# Reshaping a minibinder against malate dehydrogenase

The target, a malate dehydrogenase sequence from Dikarya: MVKATVIGAAGGIGQPLSLLLKQSSLVTDLALYDVVNAPGVAADLSHINTPSIVTGYLPADGGLGKALKGADIVVIPAGVPRKPGMTRDDLFNVST

The starting binder, 68 residues long: PIIINVHASSLRETLMSGLGVLETIALRPPPGEEARRKGLEEIARMRVRVEKFLEPVEAAAAAEHHHQ

Folding the sequences together gives this model.
Amino acid sequence: MVKATVIGAAGGIGQPLSLLLKQSSLVTDLALYDVVNAPGVAADLSHINTPSIVTGYLPADGGLGKALKGADIVVIPAGVPRKPGMTRDDLFNVST
Amino acid sequence: PIIINVHASSLRETLMSGLGVLETIALRPPPGEEARRKGLEEIARMRVRVEKFLEPVEAAAAAEHHHQ
């Protein structure tokens, strides 16, 4: 049982990171936190056919504390990717 | 918890850092050697998928640079 939390999950670095983590069987719970749109990112990733549970959190109602509770790994992306906006379809459907 | 700061300025750096996060998870004190081996094998397969995903993206960028 491994909980991973991504802080800044809706950003250009956070979205492709979260997508890759959702693909893995090594993570059983994926918590996504950002000041905007983390629930939307979680909803998108929830359609990936892997058993892990993905949940999005916003600052309201202690969302950061909820995202961090029980986390084994906390990932904090920084920087700006040259080509942001990677989707589950792009990575999930890699040919071959 | 293990805290990992990911510093990335490209899609390649982002995805390679993500594989690094998964490797950190796989190398945590696991219940046994088989679980570690299976995790590392999964990461190796994901790396192949990531490299194949990146190949056309990076080839297109390189072709644009030389198309003059």

The binder's strand pairs with the target's backbone at Asp72, Val74, Ile76 and Ala78. Its first helix covers a hydrophobic patch including target Pro16, Leu20, Leu21 and Leu26, while its second reaches target Ser24, Ser25, Met86 and Asp90. Every structure and binding outcome here is computed, not measured. Each mutant is made from the running best and compared with it.

## The second helix and the strand

Binder Arg49, in the second helix, only grazes target Gln23 and Val94. What is the expected binding outcome of R49T? Probably unchanged binding. Threonine rests against target Phe92, apparently trading one marginal contact for another.

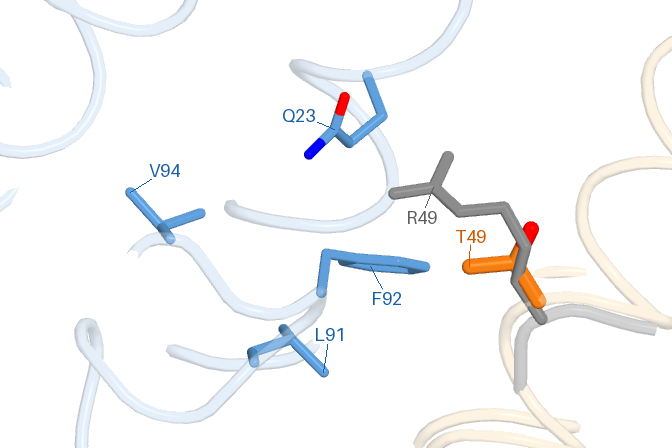
R49T near target Gln23, Leu91, Phe92 and Val94, with the old side chain gray, the new one orange and target residues blue. The close-ups each come from a single predicted structure, whose polar contacts are dashed; the text counts only contacts that most of the models share.

Binder Lys52, a turn further along, has no stable partner on the target. What happens if we go with K52N? Predicted binding hardly moves. Asparagine finds no partner either, so the lost charge probably matters little.

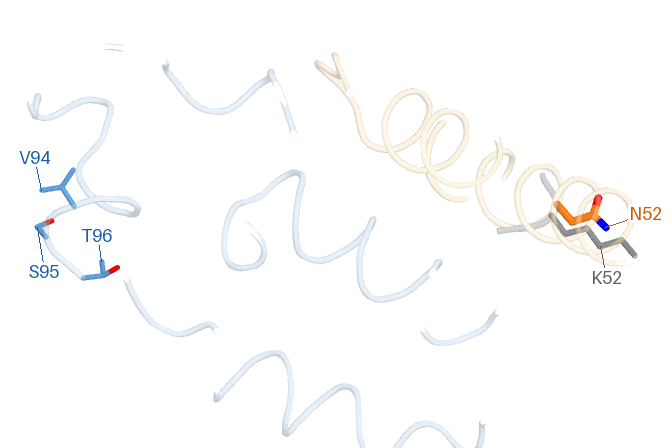
K52N with target Val94, Ser95 and Thr96.

The binder's strand residue Ile3 brushes target Val74 and Ile76, and its loop residue Ser10 brushes target Pro81. Would adopting I3W with S10L improve our hit? No, the predicted change is lateral. Tryptophan lies against target Leu68, Val74 and Ile76, and leucine against target Arg82. More contact need not mean a better design.

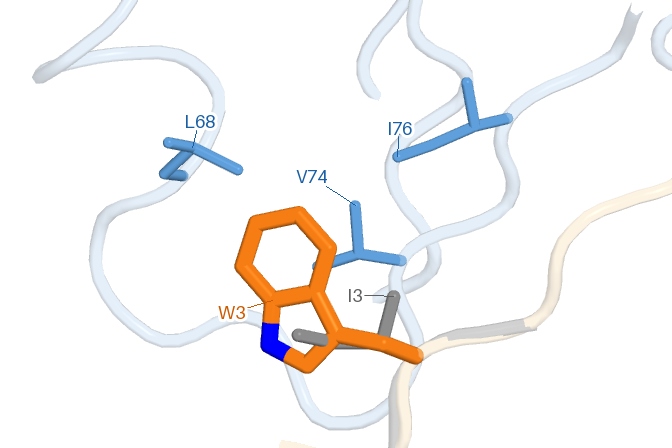
I3W with target Leu68, Val74 and Ile76.

Does I3L, changing that same lightly engaged isoleucine alone, represent an improvement? No, modelled binding is neither better nor worse. Leucine meets target Val74. Position 3 seems tolerant of different hydrophobic shapes, perhaps because it lies at the margin of the interface.

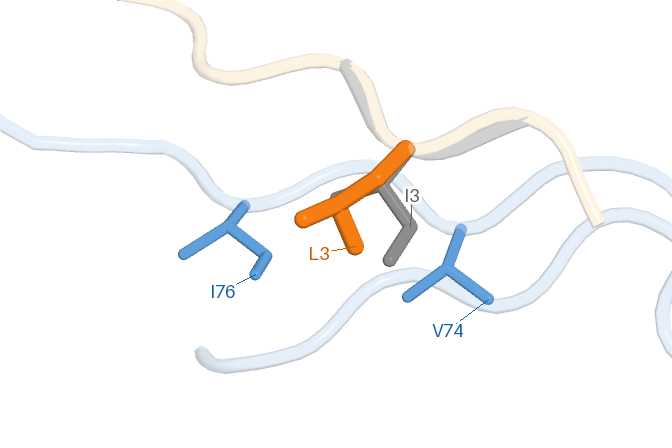
I3L with target Val74 and Ile76.

## The first helix and its neighbors

Binder Ala26, late in the first helix, just reaches target Leu26. Does A26R make the association less stable? Yes, in the prediction it does. Arginine makes no lasting contact, and binder Val21 loses target Leu21. A long, charged side chain may unsettle the helix beside this hydrophobic patch.

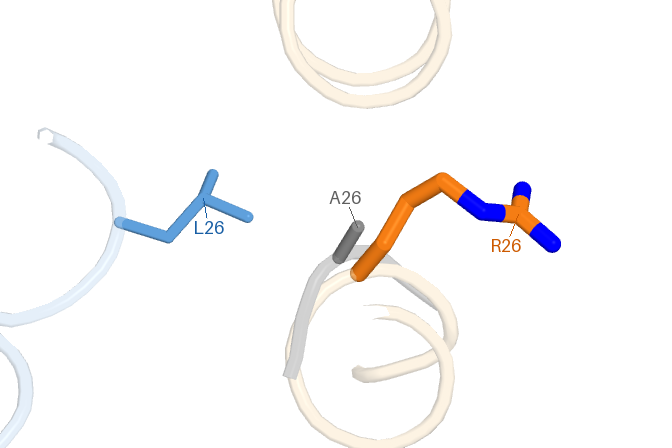
Binder mutation A26R beside target Leu26.

Binder Ala8 hydrogen-bonds through its backbone to target Ala78, while binder Ile25 nestles against target Val2, Leu26 and Ile73. Where does A8I with I25A stand relative to the running best? Far behind in predicted binding.

The new Ile8 keeps its bond, adds one to target Val80 and touches target Ile13, but Ala25 hardly reaches target Val2 and Ile73. Contacts shift elsewhere too, with the binder's Pro1 and Ile2 losing packing. Emptying the space that Ile25 filled is a plausible cause, though neither mutation is tested alone.

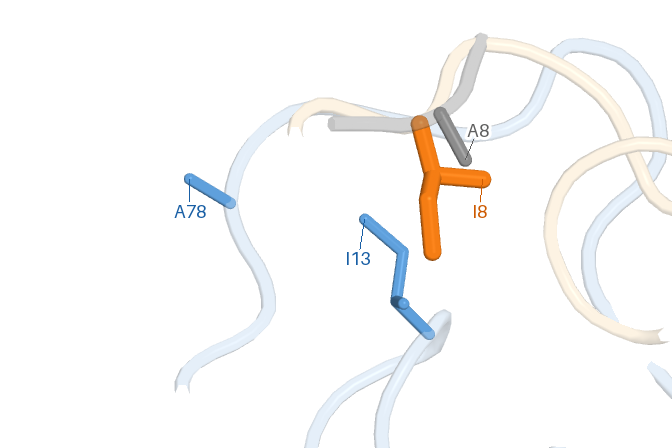
A8I with target Ile13 and Ala78.

Binder Pro30, in the loop after the first helix, makes no persistent target contact. What should we expect from P30L? Probably improved binding, and this mutant becomes the running best. Leucine has no persistent contact either, so contacts don't explain the gain; removing proline's backbone constraint may let the loop settle differently.

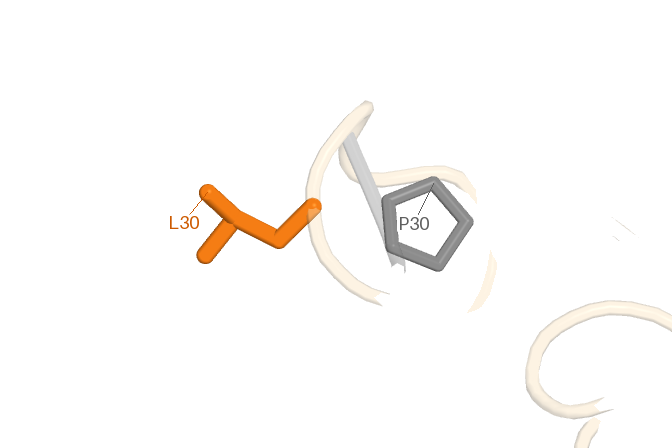
P30L, with no target residue near enough to draw.

In the binder's strand, Ile4 makes backbone hydrogen bonds to target Val74 and Ile76, while Ala8 bonds to target Ala78 and now touches target Ile13. What happens with I4W and A8W together? Predicted binding gets much weaker. Neither tryptophan holds a target contact, and the backbone bonds at both positions vanish. One or both rings probably leave too little room for the strands to pair.

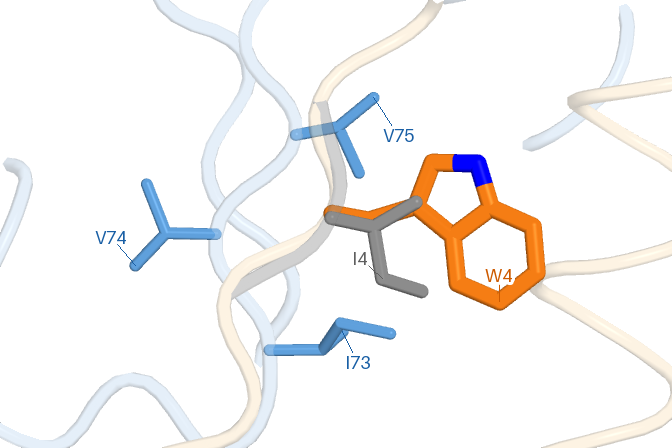
I4W with target Ile73, Val74 and Val75.

## The far end of the second helix

Binder Phe53 lies against target Met86, Asp90 and Leu91, whereas binder Ala61 has no regular partner. Would swapping in F53E with A61E improve our hit? Yes, an improvement is predicted, and both mutations join P30L in the running best.

Glu53 only skims target Asn93 and Val94, Glu61 meets target Lys83, and binder Ser9 gains a backbone hydrogen bond to target Arg82. An acid beside lysine is chemically sensible, and removing the ring may let this target loop settle, but the credit cannot be divided.

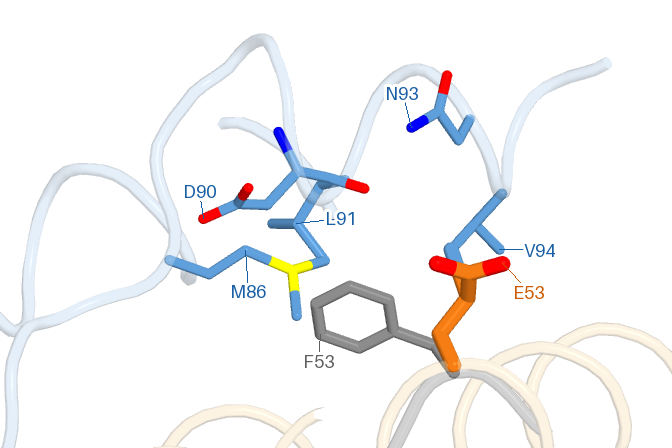
F53E with target Met86, Asp90, Leu91, Asn93 and Val94.

Binder Val48 has no steady contact, and Glu53 has only those light ones. Does V48E with the reversion E53F represent an improvement? No, it is a predicted regression. Glu48 finds no partner, Phe53 returns to target Met86 and Leu91, and binder Arg49 exchanges a hydrogen bond to target Gln23 for contact with target Phe92. This fits a preference for glutamate over phenylalanine at 53, although V48E could also be responsible.

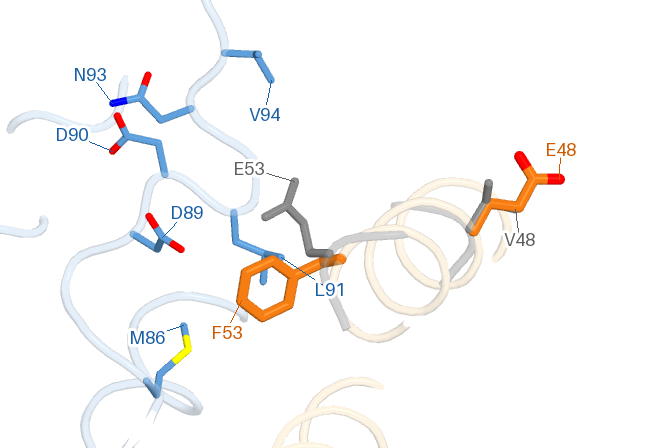
E53F and V48E, with target Met86, Asp90, Leu91 and nearby residues.

## Around target Leu20, Ser25 and Leu26

Binder Leu15, in the first helix, sits on target Pro16 and Leu20. Does L15F make the association less stable? No, computed stability is about the same. Phenylalanine touches the same residues, suggesting that the extra bulk fits but adds nothing.

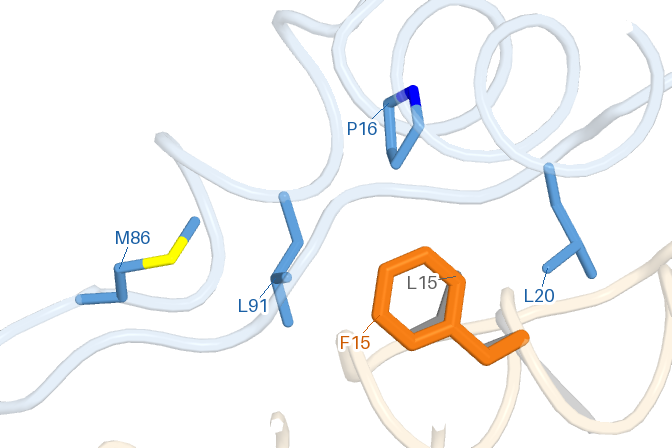
L15F with target Pro16, Leu20, Met86 and Leu91.

Binder Glu42, in the second helix, hydrogen-bonds to target Ser24 and Ser25, including the latter's backbone. Where does E42N stand? Behind the running best, by prediction. Asparagine keeps only the bond to the Ser25 backbone. Despite some new packing elsewhere, binder Ala26 and Ile43 lose target Leu26, and binder Val21 loses target Leu21. The shorter, neutral side chain probably cannot match glutamate's reach toward the serine hydroxyls.

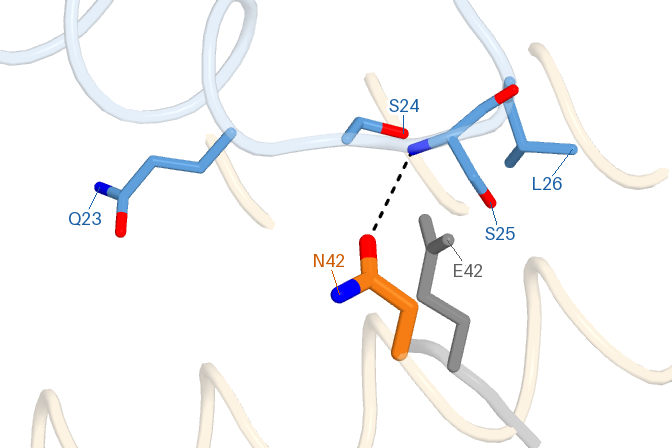
E42N with target Gln23, Ser24, Ser25 and Leu26.

Binder Pro29 ends the first helix without a lasting target contact. What is the expected outcome of P29L? Probably improved binding, so it is carried forward in the running best.

Leucine settles against target Val2 and Asp72, and binder Ile25, Leu30 and Glu42 gain contact with target Leu26. Meanwhile binder Ala26 loses that leucine, binder Arg28 loses its salt bridge to target Asp72, and Glu42 loses its bond to target Ser24. Better hydrophobic coverage seems to outweigh these losses.

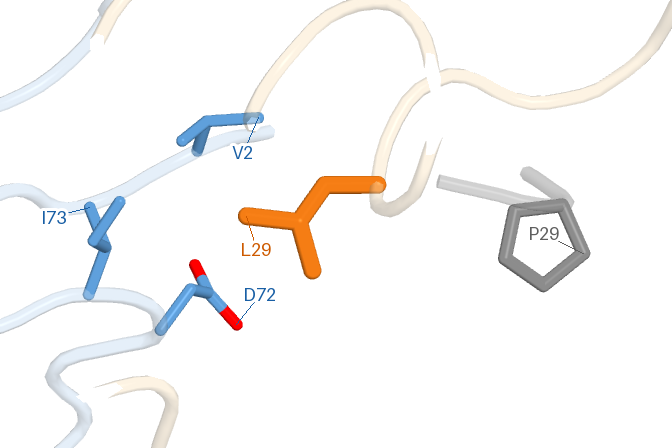
P29L with target Val2, Asp72 and Ile73, the old binder laid onto the new pose.

Binder Leu19, in the first helix, leans on target Leu20. What happens if we choose L19I? Very little, according to the prediction. Isoleucine keeps the contact, so either branching pattern appears to serve.

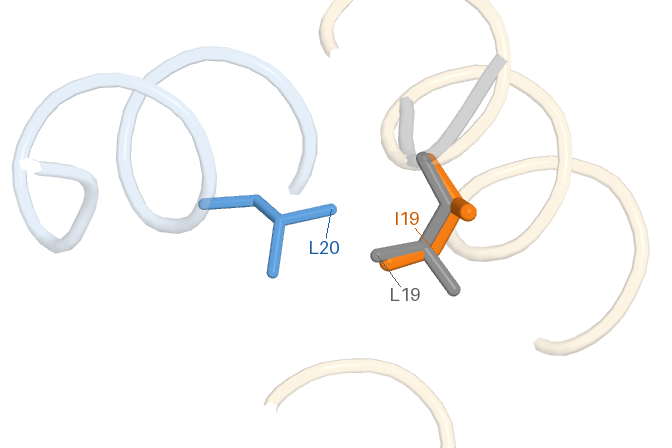
L19I with target Leu20.

## The paired strand and the helix beside it

Binder Val6 makes backbone hydrogen bonds to target Ile76 and Ala78. Would swapping the running best for V6E improve our hit? No, a setback is predicted. Those bonds survive, though binder Pro1 loses target Val74. The likely cost is placing a charge among hydrophobic neighbors such as target Ile13 and Leu17.

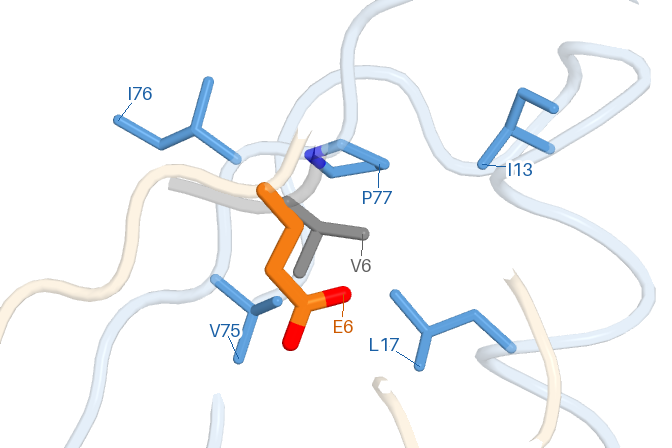
V6E with target Ile13, Leu17, Val75, Ile76 and Pro77.

Next door, binder Asn5 grazes target Ile76. Is N5F an improvement? No, predicted binding stays about where it was. The ring does rest on Ile76, but strand side chains alternate direction, and this one shares a face with the tolerant position 3.

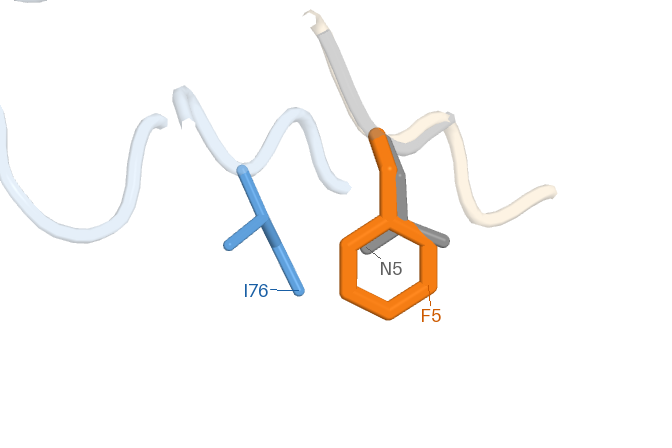
N5F with target Ile76.

Binder Leu15 now touches target Leu91, while binder Gly18 sits close to target Leu17, Leu20 and Leu21. Does L15R with G18E make the association less stable? Yes, far less stable in the model.

Arg15 only skims target Leu20, and Glu18 presses against target Leu17 and Leu20. Binder Thr14 loses target Pro16 and Leu17, and binder Leu19 loses target Leu20. A charged side chain where glycine allowed close approach could push the helix away, though arginine may contribute.

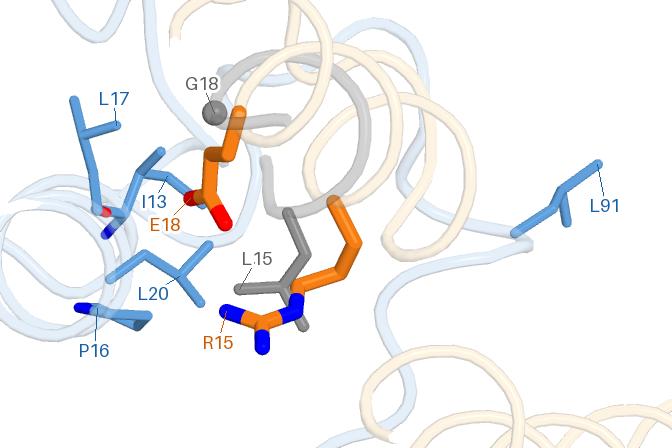
G18E and L15R with target Ile13, Pro16, Leu17, Leu20 and Leu91.

Binder Ile4 rests on target Ile73 while bonding to the backbone of target Val74 and Ile76. Where does I4M stand? Level with the running best in predicted binding. Methionine preserves all of this, while binder Ile3 picks up target Val74 and binder Leu29 picks up target Ile73. A flexible hydrophobic chain seems to fit where tryptophan may not.

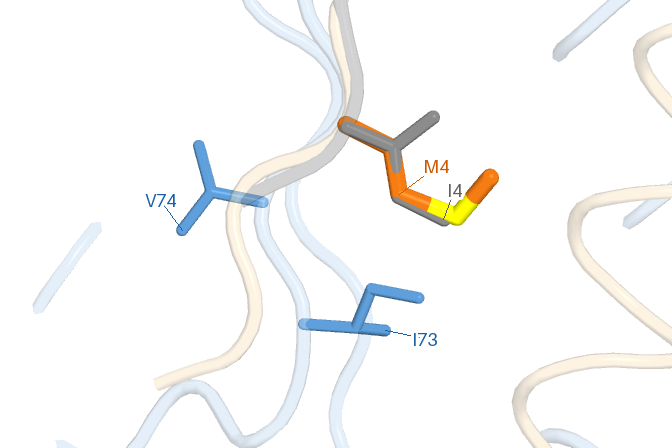
I4M with target Ile73 and Val74.

Binder Ala8 touches target Ile13 and bonds to target Ala78, and binder Leu15 contacts target Leu91. What is the expected outcome of A8S with L15K? Probably unchanged binding.

The small serine keeps alanine's contacts, lysine merely brushes target Pro16, Leu19 and Leu20, and binder Met46 gains target Gln23. Since position 15 appears to tolerate a positive charge, G18E becomes the likelier cause of the earlier drop with L15R, although that remains an inference.

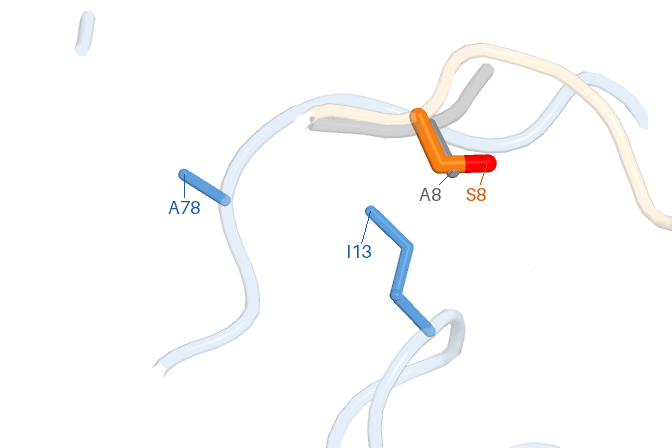
A8S with target Ile13 and Ala78.

## What this target wants

The best design carries P29L, P30L, F53E and A61E. It is predicted to bind far better than the start, with a confidently modelled interface.

Its sequence: PIIINVHASSLRETLMSGLGVLETIALRLLPGEEARRKGLEEIARMRVRVEKELEPVEAAEAAEHHHQ

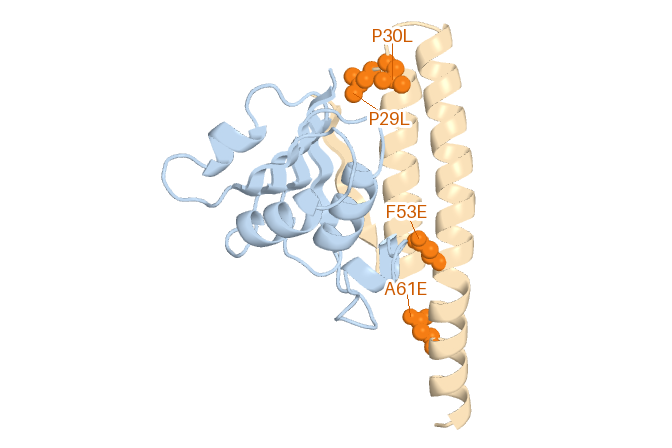
The final complex, with the target pale blue, the binder pale orange and side chains that differ from the start as orange spheres.

The predictions favor a strand whose positions 2, 4, 6 and 8 pair with the target's backbone from Asp72 to Ala78. Position 4 suits isoleucine or methionine, position 6 valine over glutamate, and position 8 seems safest small.

They also favor hydrophobic coverage by the first helix and its loop: binder Leu19, Val21 and Leu22 over target Leu20, Val75 and Leu21, and binder Ile25, Leu29 and Leu30 around target Val2 and Leu26. Leucine is preferred to proline at both 29 and 30, and glycine is probably best kept at 18.

On the second helix, binder Ile43 and Met46 extend that coverage, and Glu42 supplies hydrogen bonds to target Ser25. Glutamates at 53 and 61 are favored as a pair, with binder Glu61 touching target Lys83 and binder Glu64 forming a salt bridge to it.

The predictions argue against charge at binder positions 6 and 26 and against asparagine at 42. Less certainly, because these came in pairs, they discourage bulky rings at 4 and 8, glutamate at 18 and a shrunken side chain at 25. Binder positions 3, 5, 10, 15, 49 and 52 tolerate the substitutions tried, perhaps excepting arginine at 15, but show no predicted gain.